Scientist: The target is the bacterial UPF0235 protein A2945_00530: MKIFVRVKPNAKEERVEKIDPPQGRAGEPHFKVSVKEPPTEGRANWAVERIIGKHFGVPPSRVRIVSGRASREKIVEIM

The starting nanobody, numbered sequentially, is: QVQLVESGGGMVQPGGSLRLSCAASGFTFDYITDSWVRRAPGKGPEWVSDIASLGGYTWYADSVKGRFTISRDNAKNTLYLQMNSLKPEDTALYYCARIEYSDYYRTEHWGQGTQVTVSS

Here is the predicted structure of the unmutated complex.
């Protein structure tokens, strides 16, 4: 399963919110993901895999950012 | 460069216990995910457990919940799997793995495995 994620790093609290897709785009679910970690040195990416895993009830090793690792807009695969 | 070496496997009767260790060489990083994965004869890999080194978050496969405990000693850079109430279906080659994160890469490191055999 693939999802679209918009990441807010350096947040006060961790949060996963389902959001509407951008105008004119249908298909895969979109989420806003807030993480406390900074957006550098892979820290936010580690946190995204962990919190998405928590949200869907899967271990972080089975969550993989497949696109946009250096971007706030990411495609994440849940295996 | 990270190298992972598993140990602590062996033969044990059903109902017995073993503790597996995974010694990691190299630098300890705060932002990693460590895993145990097993491979039974003639089968593909089966995920067993994850631990995120920050905050002590742990995950278990349904087949091992309540029997296995993953833990980590950060001072020794060592990952553990305590296996209690072992069953014949737990017989497998057990691997540890470490996922490291950067802005551009997600890197997996694997050990060579340690054999666990549960038999009468």
């Amino acid at each position: 399963m693939k999802i679209f994620v918009r990441v807010k790093p350096n947040a006060k609290e961790e949060r996963v919110e389902k959001i509407d897709p951008p105008q004119g785009r249908a298909g895969e679910p979109h989420f806003k993901v807030s993480v406390k970690e900074p957006p550098t040195e892979g820290r936010a990416n580690w946190a995204v895999e962990r919190i998405i895993g928590k949200h869907f009830g899967v271990p972080p090793s089975r969550v993989r950012i497949v696109s946009g690792r250096a971007s706030r807009e990411k495609i994440v695969e849940i295996m | 460069q990270v190298q992972l070496v598993e140990s602590g496997g062996g033969m044990v009767q059903p109902g017995g216990s073993l503790r597996l260790s995974c010694a990691a060489s190299g630098f300890t990083f705060d932002y990693i995910t460590d895993s145990w994965v097993r491979r039974a004869p003639g089968k593909g890999p089966e995920w067993v457990s994850d631990i995120a080194s920050l905050g002590g978050y742990t995950w278990y496969a349904d087949s091992v919940k309540g029997r296995f405990t993953i833990s980590r000693d950060n001072a020794k850079n060592t990952l553990y799997l305590q296996m209690n109430s072992l069953k014949p279906e737990d017989t497998a080659l057990y691997y540890c793995a470490r996922i490291e994160y950067s802005d551009y890469y997600r890197t997996e490191h694997w050990g060579q495995g340690t054999q666990v055999t549960v038999s009468s």

All structures and binding effects here are predictions from computer-modelled interfaces, not measurements.

The first candidate changes the binder's Y to W at position 31, W to Y at 59, S to H at 102 and R to T at 106. Originally, Y31 touches target E37, R43 and W46, and W59 touches target R50, P59 and P60. The S102 backbone hydrogen-bonds to target N45, while R106 forms a salt bridge with target E49. What happens?

Colleague: Predicted binding is reduced, and the binder cannot be placed reliably. Losing the salt bridge may matter, but no substitution is isolated.

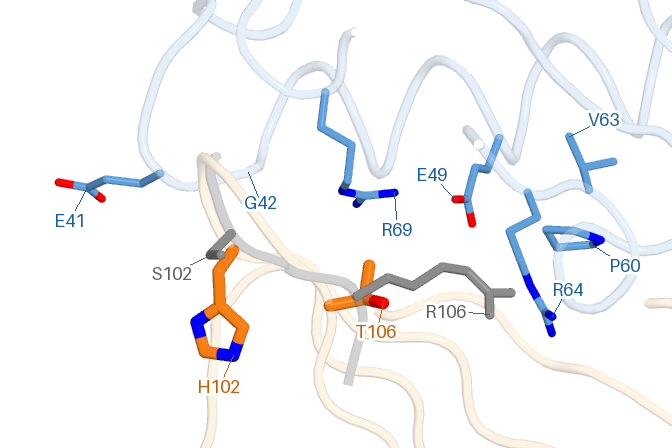
R to T at 106 and S to H at 102 are overlaid on the earlier pose near target E41, E49 and R64, with old side chains gray, new ones orange and target residues blue. Only one of the repeated predictions is pictured each time, with dashes for its possible hydrogen bonds; the discussion ignores those that don't recur across predictions.

Scientist: What about D to N at position 103, in CDR3? The aspartate touches target T40 and hydrogen-bonds to the backbone of E41 and G42.

Colleague: Predicted binding is essentially unchanged. Asparagine keeps the bond to target G42 and trades the other contacts for a backbone bond with A70, perhaps an even exchange. The starting design stays.

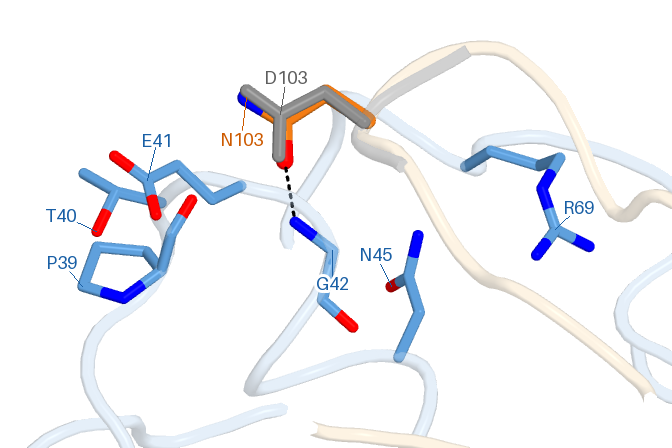
D to N at 103 is shown near target T40, E41 and G42.

Scientist: And I to S at position 32, in CDR1, whose backbone hydrogen-bonds to target W46?

Colleague: That improves predicted binding and becomes the running best. Serine makes the same backbone bond, so the contacts don't explain the gain.

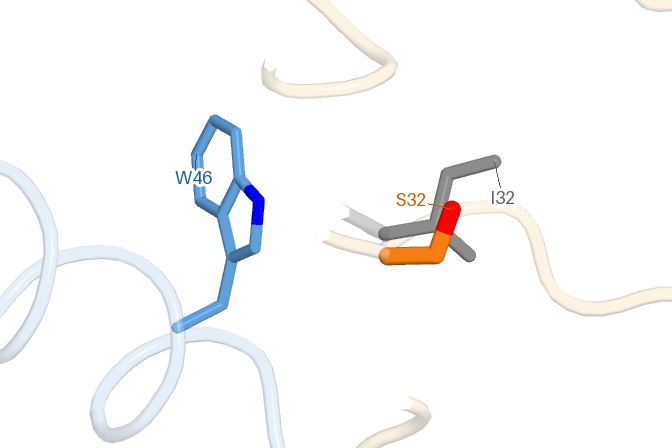
I to S at 32 is shown beside target W46.

Scientist: Next come D to G at position 30, T to V at 33, S to T at 102 and D to N at 103. On the target, the old residues respectively graze R43, rest against P60, brush E41, G42 and N45, and contact T40 through G42.

Colleague: Predicted binding is greatly reduced, with no dependable arrangement of the complex. The substitution at 103 is tolerated alone in the starting design, which suggests the others, or the combination, are responsible.

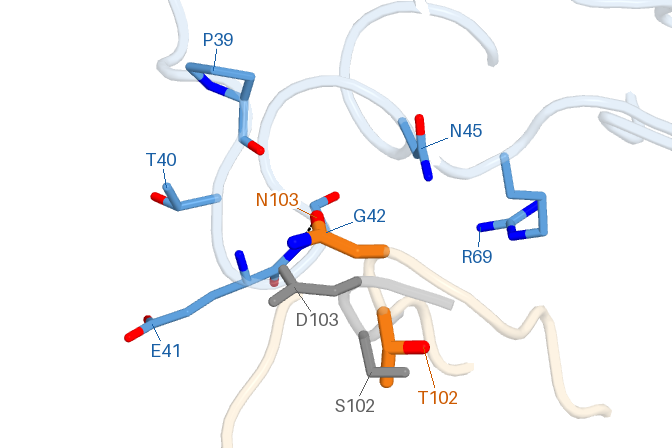
D to N at 103 and S to T at 102 appear near target E41, G42 and N45.

Scientist: How does I to L at position 99 fare? This CDR3 isoleucine lies against target S61.

Colleague: It reduces predicted binding and leaves the new contacts uncertain. Leucine is the same size but branches differently, so it may fit these particular surroundings less well.

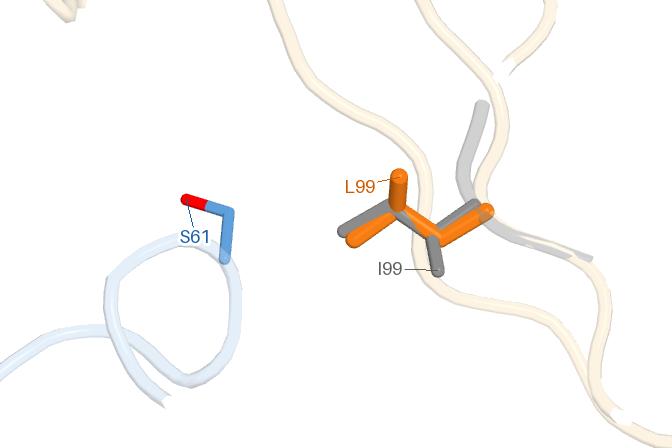
I to L at 99 is shown beside target S61.

Scientist: Binder S35, in CDR1, only just reaches target S61. What does S to Q at position 35 do?

Colleague: Predicted binding stays about the same, so it isn't kept. The longer glutamine hydrogen-bonds to target S61, possibly gaining only enough to offset the cost of shedding water.

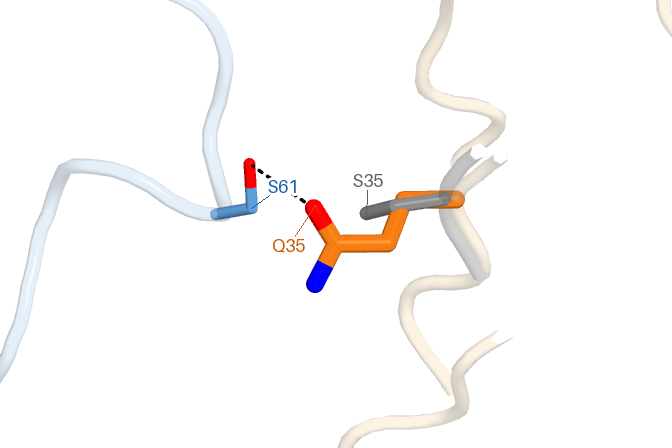
S to Q at 35 appears with target S61.

Scientist: Take D to S at position 30, S to Y at 32, D to M at 34 and L to I at 54. Binder D30 grazes target R43, D34 has no stable target contact, and S32 and L54 both meet target W46.

Colleague: There is a large reduction in predicted binding, and the binder's placement is unclear. A bulky tyrosine might crowd target W46, though any of these substitutions could contribute.

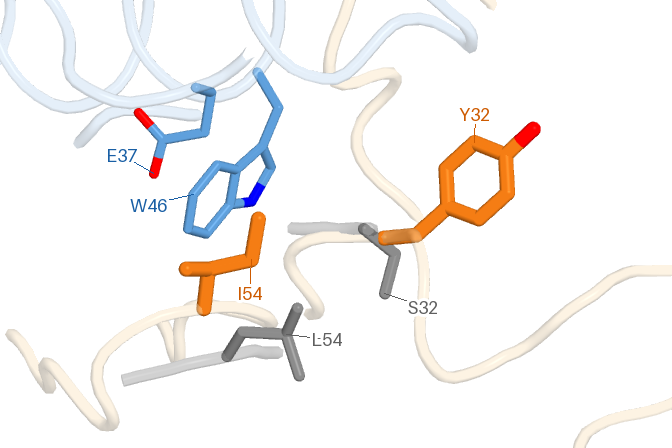
L to I at 54 and S to Y at 32 are overlaid on the earlier pose near target E37 and W46.

Scientist: Another candidate has S to I at position 53, Y to W at 57, Y to V at 101 and S to A at 102. Both serines touch the target lightly, and Y57 leans on target R50. Y101 lies against target G42, N45, W46 and E49, hydrogen-bonding to the last.

Colleague: Predicted binding is reduced, without a trustworthy model of the interface. Valine can supply neither tyrosine's broad ring nor its hydroxyl, which is one plausible cause among several.

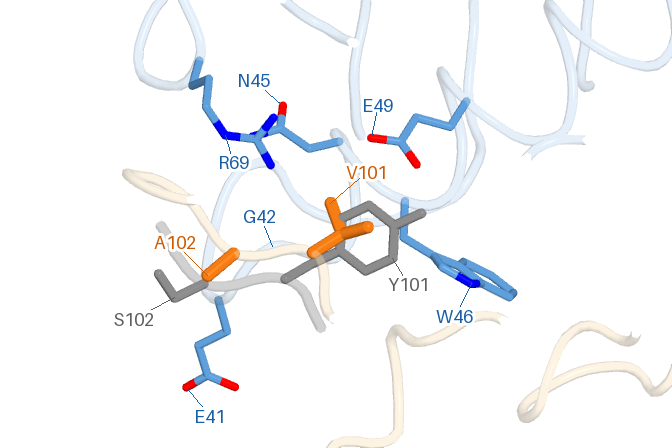
Y to V at 101 and S to A at 102 appear near target N45, W46 and E49.

Scientist: What about just S to V at position 53, where the CDR2 serine skims target W46?

Colleague: Predicted binding is reduced here too, and the pose is uncertain. Both candidates with a branched hydrophobic residue here lose ground, suggesting a preference for something small or polar.

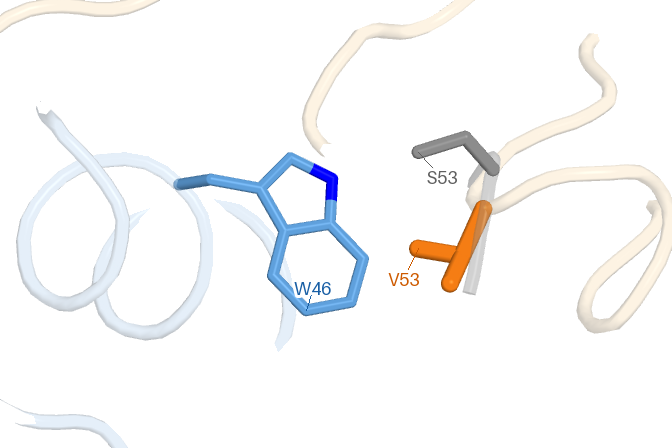
S to V at 53 is shown beside target W46.

Scientist: And Y to H at position 101, replacing the ring that sits against target G42, N45, W46 and E49?

Colleague: Predicted binding is practically unchanged, and tyrosine stays. Histidine loses the contact with target N45 but keeps the rest, including the E49 hydrogen bond. A ring that can donate such a bond seems sufficient.

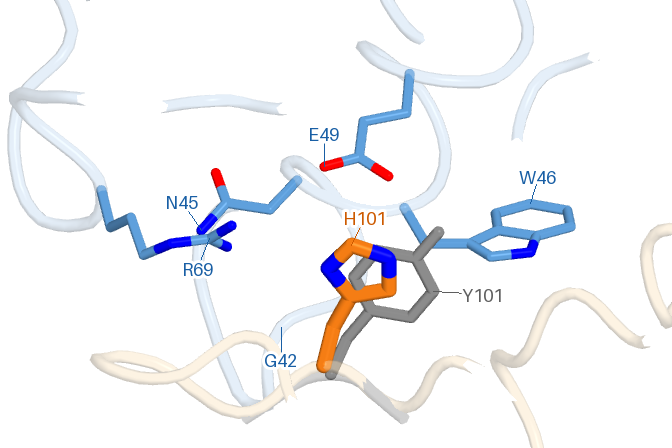
Y to H at 101 appears with target G42, N45, W46 and E49.

Scientist: Suppose we take S to N at position 35, again replacing the serine that brushes target S61?

Colleague: No real change in predicted binding follows, so serine remains. Asparagine and binder D50 both gain close contact with target S61, apparently to little effect.

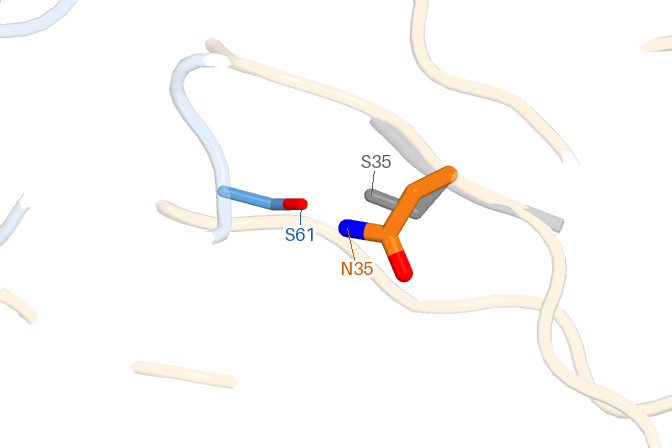
S to N at 35 is shown beside target S61.

Scientist: In CDR2, A52 rests on target W46. What comes of A to V at position 52?

Colleague: Predicted binding is improved, making this the running best. Valine touches both W46 and R50 on the target's helix, while binder W59 loses its contact with R50. The extra methyl groups probably fill space between the tryptophan ring and the arginine's hydrocarbon stem.

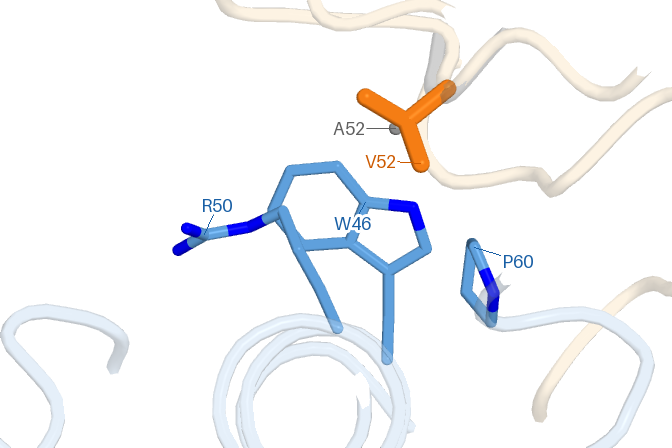
A to V at 52 appears with target W46, R50 and P60.

Scientist: Now consider S to Q at position 35, L to I at 54, I to L at 99 and E to R at 108. Binder S35 grazes target S61, I99 rests on it, and L54 meets target W46. Binder E108, initially paired with target R64, now has no lasting contact.

Colleague: Together they improve predicted binding, and all enter the running best. Q35 hydrogen-bonds to target S61, I54 and L99 keep their predecessors' partners, and R108 makes no stable contact. Elsewhere, binder Y31 gains contact with target E37, while W59 and R106 gain bonds to the target backbone at V58 and P60, respectively. R106 also leaves target R64 and R69, possibly easing repulsion between positive charges. No single substitution can take the credit, and the earlier setback with L99 suggests that context matters.

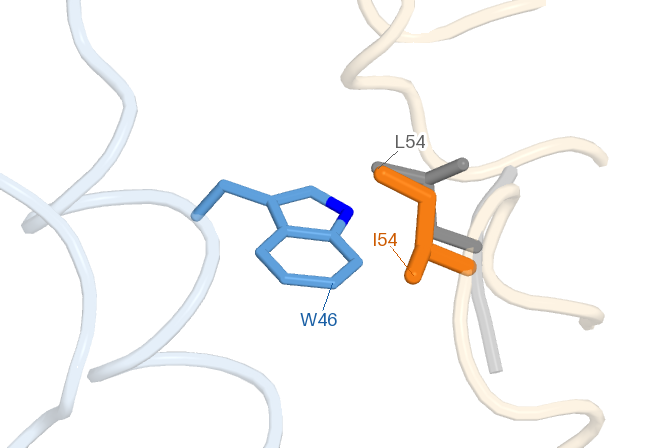
L to I at 54 is shown beside target W46.

Scientist: What about D to M at position 34 alone? This CDR1 aspartate has no consistent partner on the target.

Colleague: Predicted binding is sharply reduced, and no reliable complex emerges. Target contacts don't explain it. The aspartate may support the loop's shape, which would also fit the earlier candidate carrying M34.

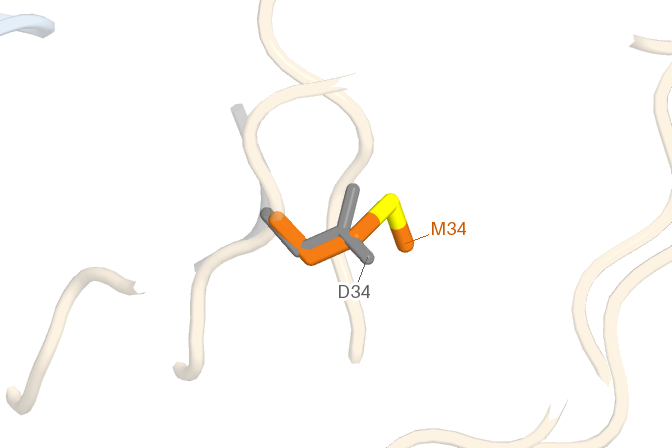
D to M at 34 is overlaid on the earlier pose.

Scientist: Then there are Y to F at position 31, T to V at 33, W to Y at 59 and R to N at 106. Y31 touches target E37, R43 and W46, T33 meets target P60, and W59 spans target V58 through P60. R106 pairs with target E49 and bonds to the backbone of P60, S61 and V63.

Colleague: This greatly reduces predicted binding and leaves the binder's position in doubt. Short, neutral asparagine is unlikely to replace arginine's network. However, V33 and Y59 also appear in earlier losing candidates, so the cause is unresolved.

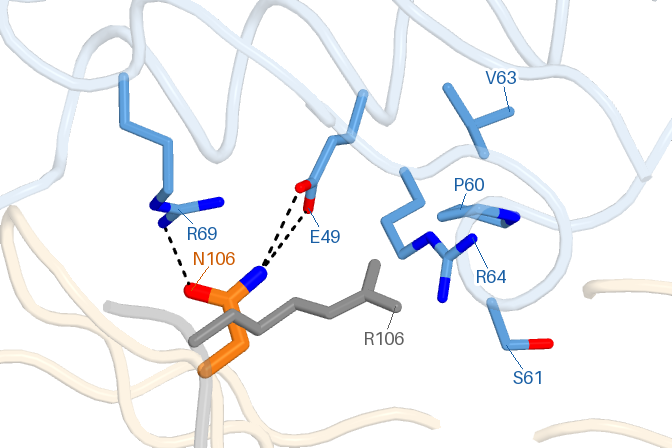
R to N at 106 appears with target E49, P60, S61 and V63.

Scientist: And F to S at position 29, a CDR1 residue without sustained target contact?

Colleague: Predicted binding is about unchanged, and phenylalanine stays. Serine doesn't engage the target either, which may explain the tolerance.

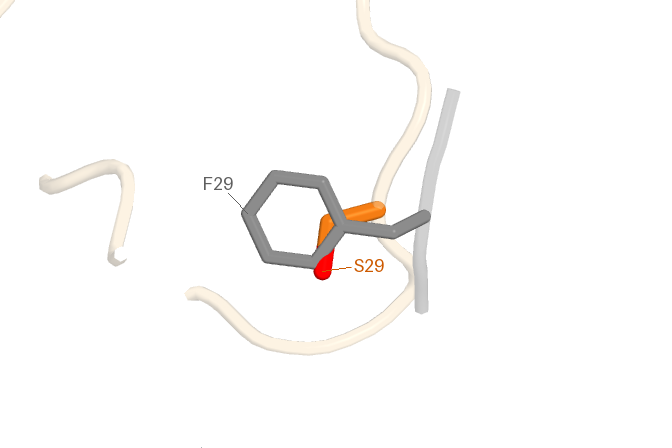
F to S at 29 is shown in close-up.

Scientist: Which design is best overall?

Colleague: It carries S32, Q35, V52, I54, L99 and R108. Its predicted binding is greatly improved over the start, with moderate confidence in the modelled interface. Its sequence is: QVQLVESGGGMVQPGGSLRLSCAASGFTFDYSTDQWVRRAPGKGPEWVSDIVSIGGYTWYADSVKGRFTISRDNAKNTLYLQMNSLKPEDTALYYCARLEYSDYYRTRHWGQGTQVTVSS

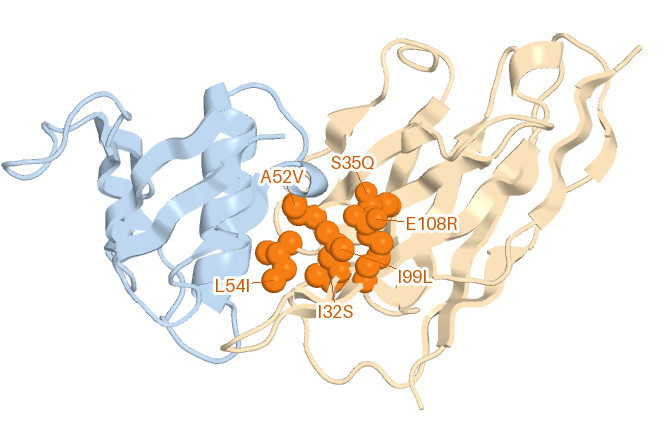
The final complex shows the target in pale blue and the binder in pale orange, with side chains that differ from the start as orange spheres.

Scientist: So what does this target want from a binder?

Colleague: The predictions favor covering target W46 with aromatic and hydrophobic side chains, here binder Y31, V52 and I54, with V52 and Y57 also meeting target R50. Serine at 32 and valine at 52 each improve predicted binding as single substitutions. Target E49 appears to suit a hydrogen-bonding ring at binder position 101 and a long, positive arginine at 106.

Around target P59 and P60, the models place binder T33 and the rings of W47 and W59, while polar D50 and Q35 hydrogen-bond to target S61. The predictions argue against methionine at binder position 34, branched hydrophobic residues at 53 and, less directly, losing R106. They favor leucine at 99 only alongside other substitutions, and an extra hydrogen bond alone need not improve predicted binding.